Shaping a nanobody to a viral DUF7695 domain

The site on this target, a DUF7695 domain-containing protein from a viral metagenome, poses a problem of mixed chemistry. Aliphatic and aromatic side chains lie among charged and polar ones, across strands, loops and a helix. A binder has to cover the greasy parts while leaving the polar groups a partner or access to water.

Target sequence: MPSLIHNGIRYSQTCHAIYCKKCKTVIESKHRHDYKRCPCGAVGVDGGIALGNRVIGELSDMESRAKYLAVVNNTKLWLSLDIIQHYFTTEPIPYI

Starting binder, a 120-residue nanobody: QVQLQESGGGLVQPGGSLRLSCAASGSINSDNTMGWYRQDPGKGRELVALIFSNGFTIYAGSVKGRFTISRDNAKNTVYLEMSSLKPEDTAVYYCNAYLYSEDYPPENFWGQGTQVTVSS

Structure prediction before any mutation:
């Protein structure tokens, strides 16, 4: 599974999806080799929750609908990518 | 479809207090996260506070100890109690909800925003 690690917390991706701002459609890739493109063609997703999964298109044309699982202080949390990115904006993050 | 309605914004003096409310219409599934973001004109939205369905909370460092997020599940309402307000807390405050399911991507909903102004 793709993971993000920051300050000792592992965020494991459990859903690989994006929202296209142009055609207002959510697209999800569910497995390796599952390439999906939105109806208008502006954005795409590939690779499901396998390592090396990706998004295709301009970042300004999309919003993440990825789902992550983390364990923080023995508490299981479901998180979206924007919450992870925003929570870490007060700390350096090399990716995301 | 979920709709979010903020209320409680306004003008206060530094050191004052406000309570923001966010009422959710429609069904909220058991796996959700609600919270507050704020935004200055021309900038991105900044996380202020989150509350998870299990009661876990997260605060931005700039508001920790001054703001408290809570929820009333019977009313499907989330509150932000703001105290010791400073001019730098001036912003439009937006309510946000993420709804998580096992079979579908998360759904993301935003309110229209409520203005908080802290004037010196």
């Amino acid at each position: 599974m793709p993971s993000l690690i920051h300050n000792g917390i592992r965020y494991s991706q459990t859903c690989h999806a994006i929202y296209c701002k142009k055609c207002k459609t959510v697209i999800e890739s569910k497995h390796r080799h599952d390439y999906k493109r939105c109806p208008c063609g502006a954005v795409g997703v590939d690779g499901g929750i396998a390592l090396g999964n990706r998004v295709i298109g301009e970042l300004s044309d999309m919003e993440s609908r990825a789902k992550y699982l983390a364990v923080v202080n023995n508490t299981k949390l479901w998180l979206s990518l924007d919450i992870i990115q925003h929570y870490f904006t007060t700390e350096p993050i090399p990716y995301i | 479809q979920v709709q979010l309605q903020e209320s409680g914004g306004g003008l206060v003096q530094p050191g004052g207090s406000l309570r923001l409310s966010c009422a959710a219409s429609g069904s909220i599934n058991s796996d959700n996260t609600m919270g507050w973001y704020r935004q200055d004109p021309g900038k991105g939205r900044e996380l202020v506070a989150l509350i998870f369905s299990n009661g876990f909370t997260i605060y931005a460092g700039s508001v920790k100890g001054r703001f408290t997020i809570s929820r009333d599940n019977a009313k499907n309402t989330v509150y932000l109690e703001m105290s010791s307000l400073k001019p730098e807390d001036t912003a439009v405050y937006y309510c946000n909800a993420y709804l998580y399911s096992e079979d579908y991507p998360p759904e993301n909903f935003w309110g229209q925003g409520t203005q908080v102004t802290v004037s010196s």

Every complex described here is a computer model, and every binding outcome is a prediction rather than a measurement. Residues are numbered sequentially along each chain, with no antibody numbering scheme. Each trial alters the best design so far, called the baseline, and is compared with it.

Trial 1. P106R, in the binder's CDR3, brings a steep predicted decline from the baseline. P106 rests against the target's R65 and K67, whereas the arginine variant has no reliably modelled position on the target. Adding a positive charge beside basic residues and freeing a backbone that proline holds rigid could both contribute. P106 stays.

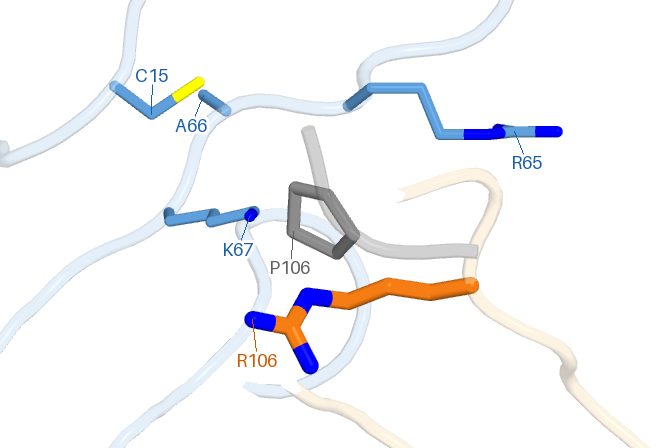
P106R near target R65 and K67, with the old side chain in gray, the new one in orange and target residues in blue. Throughout, dashed lines are the polar contacts of just the one model drawn; the discussion ignores those that don't recur across predictions.

Trial 2. Y98K with Y100G, both in CDR3, appears highly detrimental to predicted binding. Y98 lies against the target's S80, D82 and I83 and hydrogen-bonds to D82. Y100 covers target K67, W78 and L79 and bonds to the S80 backbone. The variant yields no dependable complex. Lysine might in principle pair with D82, but the combination strips out both aromatic rings, and their separate costs are unknown. Both tyrosines stay.

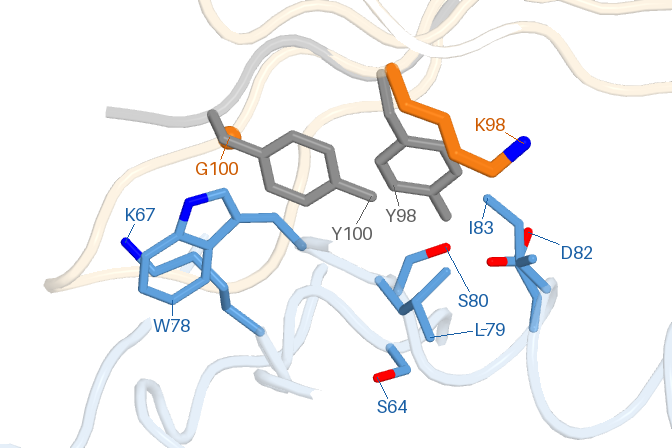
Y98K and Y100G overlaid on the baseline pose, near target K67, W78, S80, D82 and I83.

Trial 3. In the I58M variant, the binder's predicted hold on the target is stronger. This CDR2 position packs against Y87 of the target's helix with either side chain. Elsewhere, binder N54 gains contact with target T75, and binder F56 with target V72. Flexible methionine may let the loop settle differently while keeping a nonpolar surface against the ring. M58 joins the baseline.

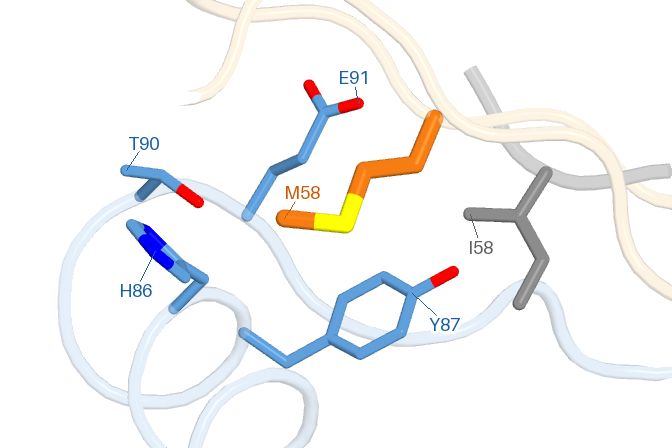
I58M beside target H86, Y87, T90 and E91.

Trial 4. Here L50R in CDR2 and S101R in CDR3 are examined together, and predicted binding is greatly diminished. L50 sits on the target's I83, and the backbone of S101 hydrogen-bonds to target K67. With the arginines, no trustworthy arrangement emerges. One would put charge on a hydrophobic contact and the other near a lysine, so either could be responsible. Neither is kept.

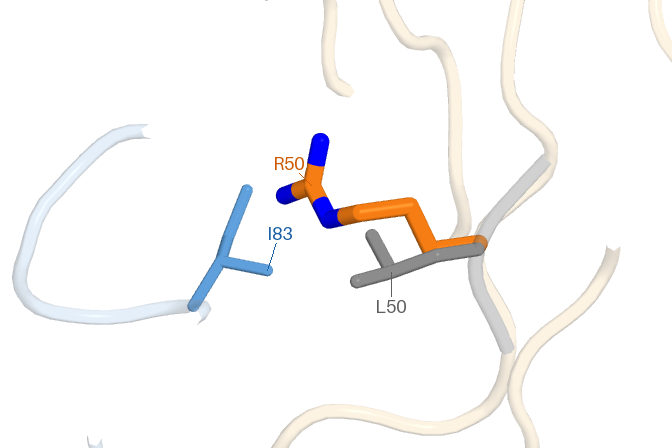
L50R overlaid on the baseline pose, next to target I83.

Trial 5. Once P106Q is in the sequence, affinity is expected to be much lower. The proline's packing on target R65 and K67 gives way to an uncertain placement of the whole binder. Glutamine is neutral, so charge repulsion cannot account for both replacements tried here. Loss of proline's compact ring and backbone constraint is the likelier common cause, and P106 remains.

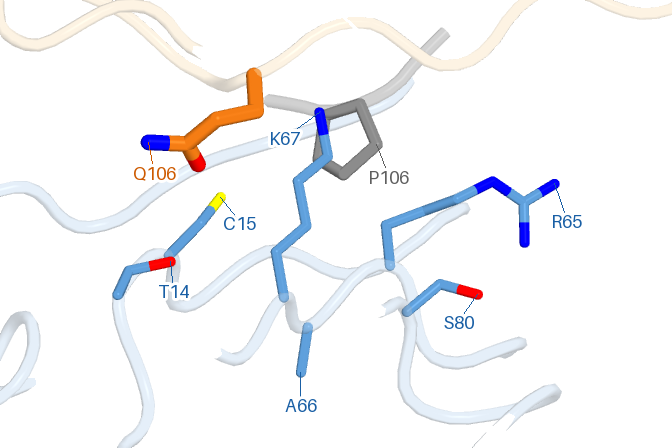
P106Q near target C15, R65, A66 and K67.

Trial 6. Against the baseline, F52W in CDR2 likely ties on predicted binding. Tryptophan keeps phenylalanine's packing on the target's L77 and L79 and adds a hydrogen bond to the W78 backbone. Meanwhile, binder N54 loses contact with target T75, and binder Y100 loses a hydrogen bond to target S80. The gain and the losses may cancel, and the baseline keeps F52.

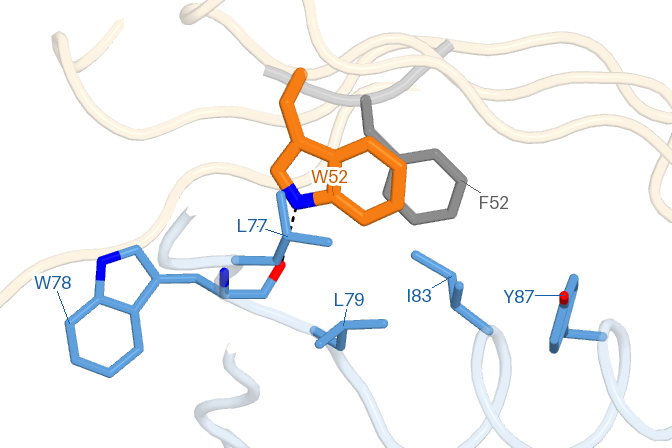
F52W beside target L77, W78 and L79.

Trial 7. F52M in CDR2 with P105R in CDR3 produces a sharp predicted drop from the baseline. F52 covers target L77 and L79, while P105 nestles against C15, A17, V26 and E28 on the target's strands. The variant cannot be placed with confidence. Arginine could conceivably pair with E28, but it seems a poor match for the small nonpolar residues nearby. The missing ring at 52 may matter too. Both changes are dropped.

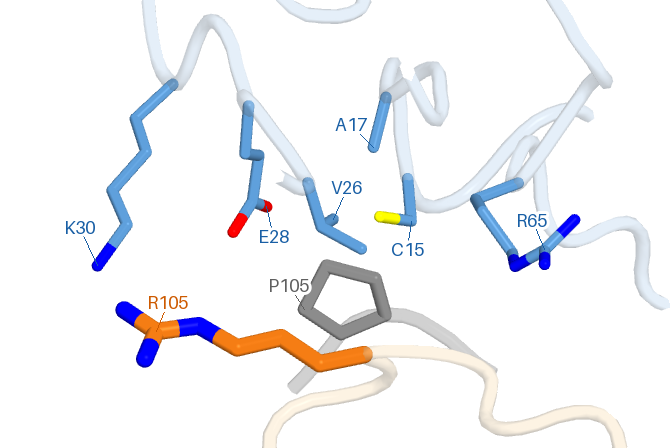
P105R overlaid on the baseline pose, near target C15, A17, V26 and E28.

Trial 8. Y98N appears severely detrimental to binding in the model. Tyrosine packs along target S80, D82 and I83 and bonds to D82, while asparagine leaves no convincing complex. An amide can also form hydrogen bonds, but this one is short and polar, and probably cannot replace the ring's hydrophobic bulk beside I83. Y98 stays.

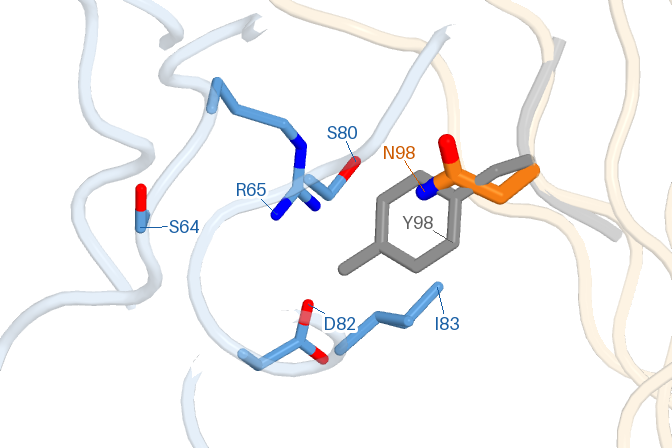
Y98N overlaid on the baseline pose, near target S80, D82 and I83.

Trial 9. In the variant carrying F52M and the CDR3 change N108H, the computed hold on the target is far weaker. F52 packs on target L77 and L79, whereas N108 only grazes target R65. The variant's binding geometry is unresolved. Suspicion falls on F52M, which removes the more substantial contact and also features in trial 7, but it has not been tested alone. The baseline stands.

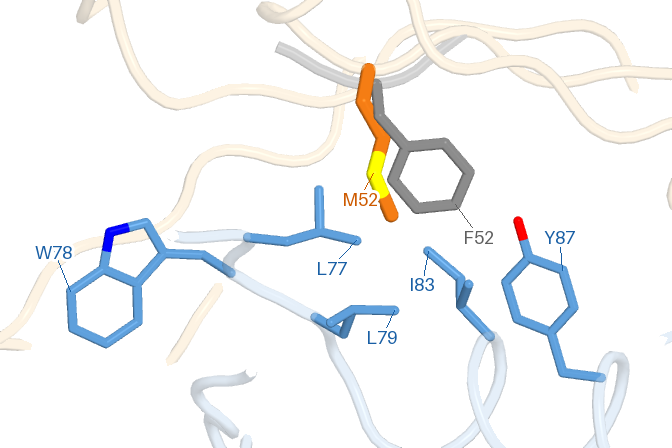
F52M overlaid on the baseline pose, near target L77, L79 and I83.

Trial 10. Here S101Y is examined, and modelled binding is enhanced by it. Position 101 hydrogen-bonds to target K67 through its backbone both before and after, and the backbone of binder E102 now bonds to K67 too. The tyrosine ring shows no target contact of its own, so it may act indirectly, by favoring a CDR3 shape that presents its backbone to the lysine. Y101 is carried forward.

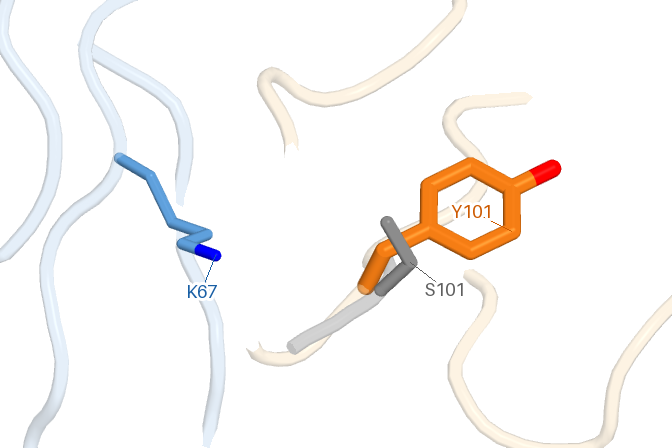
S101Y beside target K67.

Trial 11. Once F52A and Y59G are in CDR2, predicted affinity is far lower. In this baseline F52 touches target L77, L79 and I83, while Y59 has no persistent target contact. The variant finds no credible seat on the target. Alanine would leave that hydrophobic patch largely uncovered, although glycine could also loosen the binder's own structure. Neither change is retained.

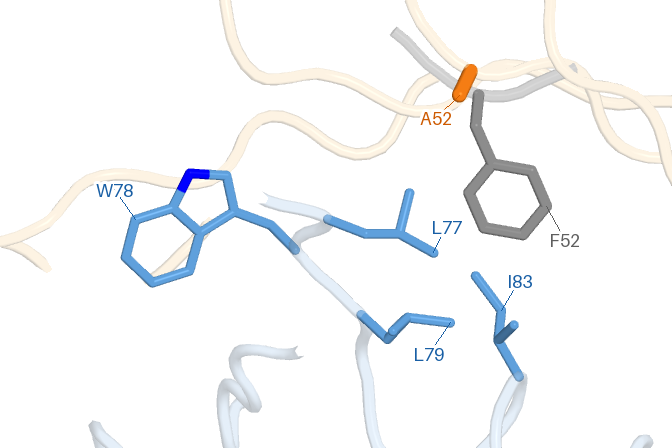
F52A overlaid on the baseline pose, near target L77, L79 and I83.

Trial 12. Against the baseline, F52W with Y100W likely wins on predicted binding. W52 keeps target L77 and L79, gives up I83 and bonds to the W78 backbone. W100 still covers target K67, W78 and L79, and packs on S80 in place of tyrosine's hydrogen bonds to it. Elsewhere in the binder, D31 gains a hydrogen bond to target W78, framework Y37 gains one to D82, and F56 packs on L77.

The broader rings plausibly cover this strand more fully. F52W alone tied in an earlier baseline, but Y100W is never tested alone, so the credit belongs to the pair. Both enter the baseline.

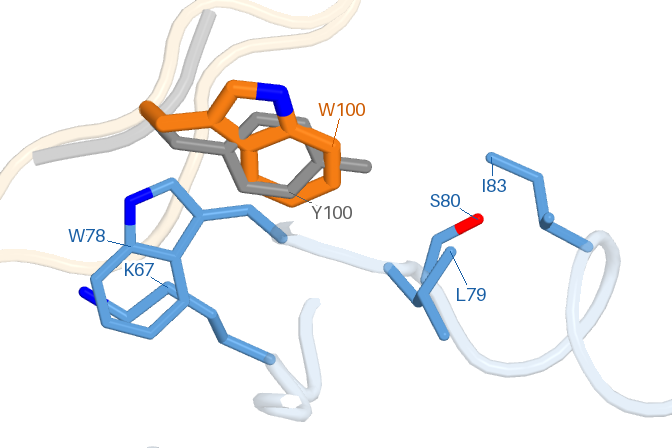
Y100W near target K67, W78, L79 and S80.

Trial 13. N29S, in CDR1, gives no appreciable departure from the baseline's predicted affinity. Neither asparagine nor serine makes a lasting contact with the target. Binder Y37 picks up packing on target H86, with no evident benefit. The result fits an exchange of small polar residues away from the interface, and N29 is kept.

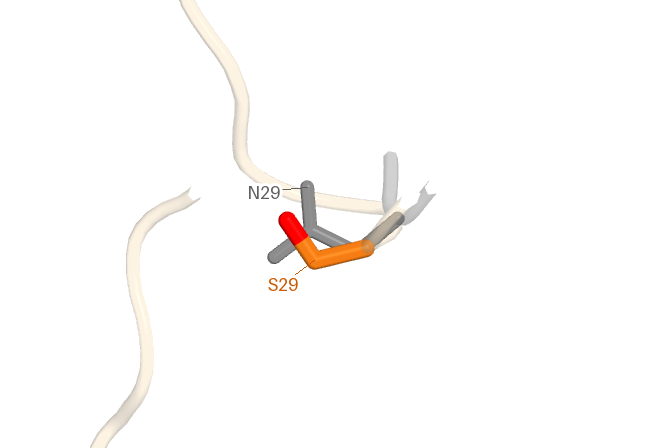
N29S, with no target residue close enough to be drawn.

Trial 14. P105N appears strongly detrimental to computed binding. Proline fits against target C15, A17, V26 and E28, and without it the model offers no reliable complex. This time the proline is replaced with no accompanying change. Its nonpolar ring probably suits that patch, and its rigidity may help shape the loop together with P106. P105 stays.

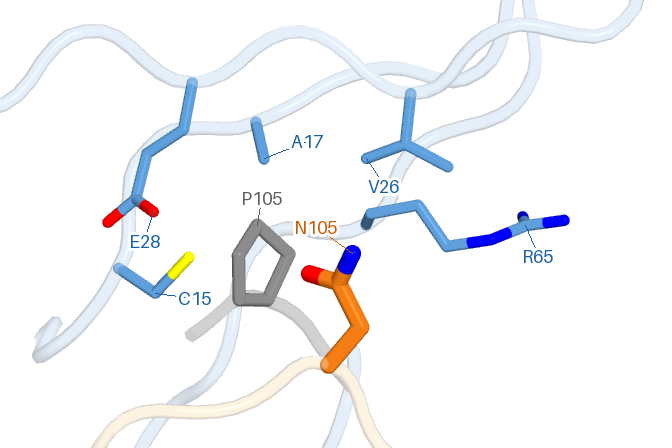
P105N near target C15, A17, V26 and E28.

Trial 15. In the Y98L variant, the binder's predicted hold is essentially unchanged. Tyrosine hydrogen-bonds to target S80 and D82 and packs on S80 and I83, whereas leucine merely brushes S80 and I83. The contacts alone do not explain the tie. Set beside Y98N, it suggests that hydrophobic bulk matters more than the hydroxyl, though this later baseline also has binder Y37 bonding to D82. Y98 is retained.

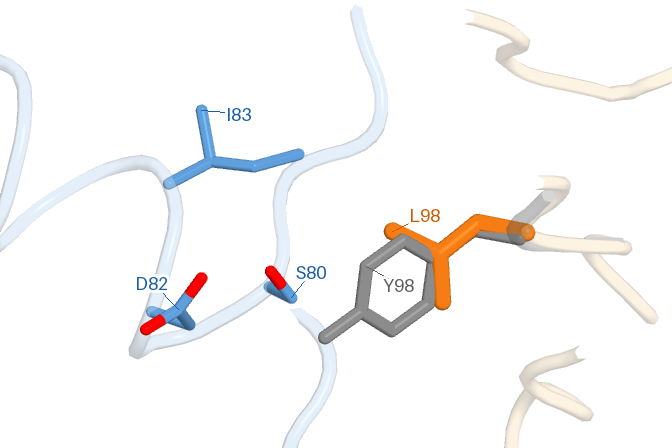
Y98L beside target S80, D82 and I83.

Trial 16. Here M58I and Y59Q are examined together, and predicted binding is enhanced. M58 packs on target I83 and Y87, while the restored isoleucine meets Y87, F88 and P94. Q59 lightly touches Y87, where Y59 had no stable contact, and binder F56 gains target T75. Methionine was favored in trial 3, so the preference at 58 may depend on its surroundings, or Q59 may supply the gain. Both changes are carried forward.

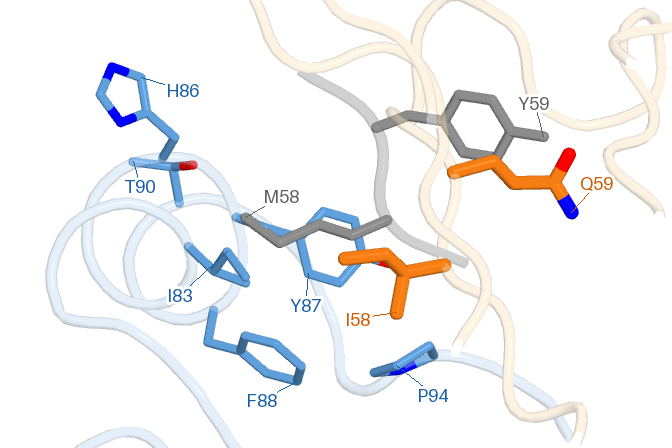
M58I and Y59Q near target I83, Y87, F88 and P94.

Trial 17. Once D31F is in CDR1, affinity is predicted to be much lower. D31 hydrogen-bonds to the target's W78, but phenylalanine makes no sustained target contact. The binder shifts on the target, and its Y37 loses the hydrogen bond to target D82. Aspartate, which can accept a bond from the indole NH as phenylalanine cannot, may help fix the binder's orientation. D31 stays.

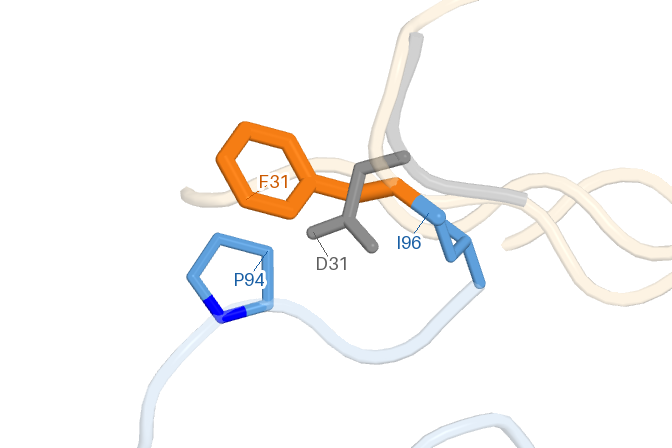
D31F with the old binder overlaid on the new pose, near target P94 and I96.

Trial 18. Against the baseline, N54M in CDR2 with W100V likely loses by a wide margin on predicted binding. N54 only skims target T75, K76 and L77, while W100 spreads across K67, W78, L79 and S80. The variant has no well-defined bound position. Valine is probably too small to span that surface, although a contribution from N54M cannot be excluded. Both changes are discarded.

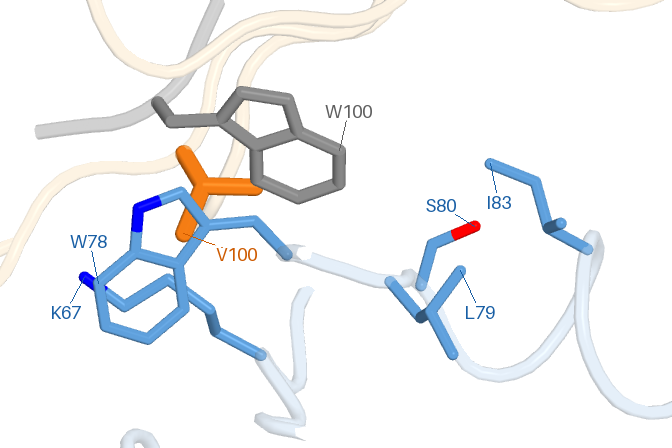
W100V overlaid on the baseline pose, near target K67, W78, L79 and S80.

The best design overall comes from trial 16. It differs from the start by F52W, Y59Q, Y100W and S101Y, with position 58 back to isoleucine. Its predicted binding is far better than the starting nanobody's, and its interface is modelled with confidence.

Final sequence: QVQLQESGGGLVQPGGSLRLSCAASGSINSDNTMGWYRQDPGKGRELVALIWSNGFTIQAGSVKGRFTISRDNAKNTVYLEMSSLKPEDTAVYYCNAYLWYEDYPPENFWGQGTQVTVSS

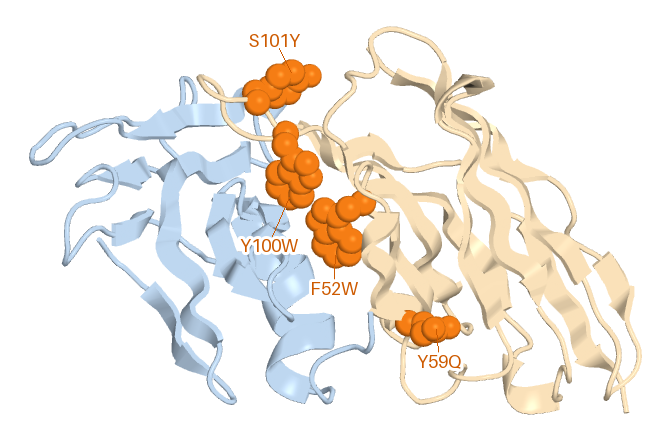
The final complex, with the target in pale blue, the binder in pale orange and side chains that differ from the start as orange spheres.

The predictions favor large aromatic side chains over the target's L77–L79 strand, best supplied by binder W52 and W100 together. Along the target's helix they favor hydrophobic residues: binder L50 on I83, L47 on H86 and Y87, isoleucine or methionine at 58 on Y87, and tyrosine or leucine at 98. Binder F56 extends the coverage toward target V72 and P94. In CDR3 they favor keeping P105 on the patch around target A17 and V26, and P106 against R65 and K67.

Around this packing, the favored design pairs binder D31 with target W78, Y37 with D82, and the backbone of Y101 with K67. The predictions argue against replacing either proline, putting a short polar residue at 98, or exchanging D31 for phenylalanine. Less certainly, because the evidence comes mostly from paired changes, they also disfavor shrinking the rings at 52 and 100 or introducing arginine or lysine into this interface.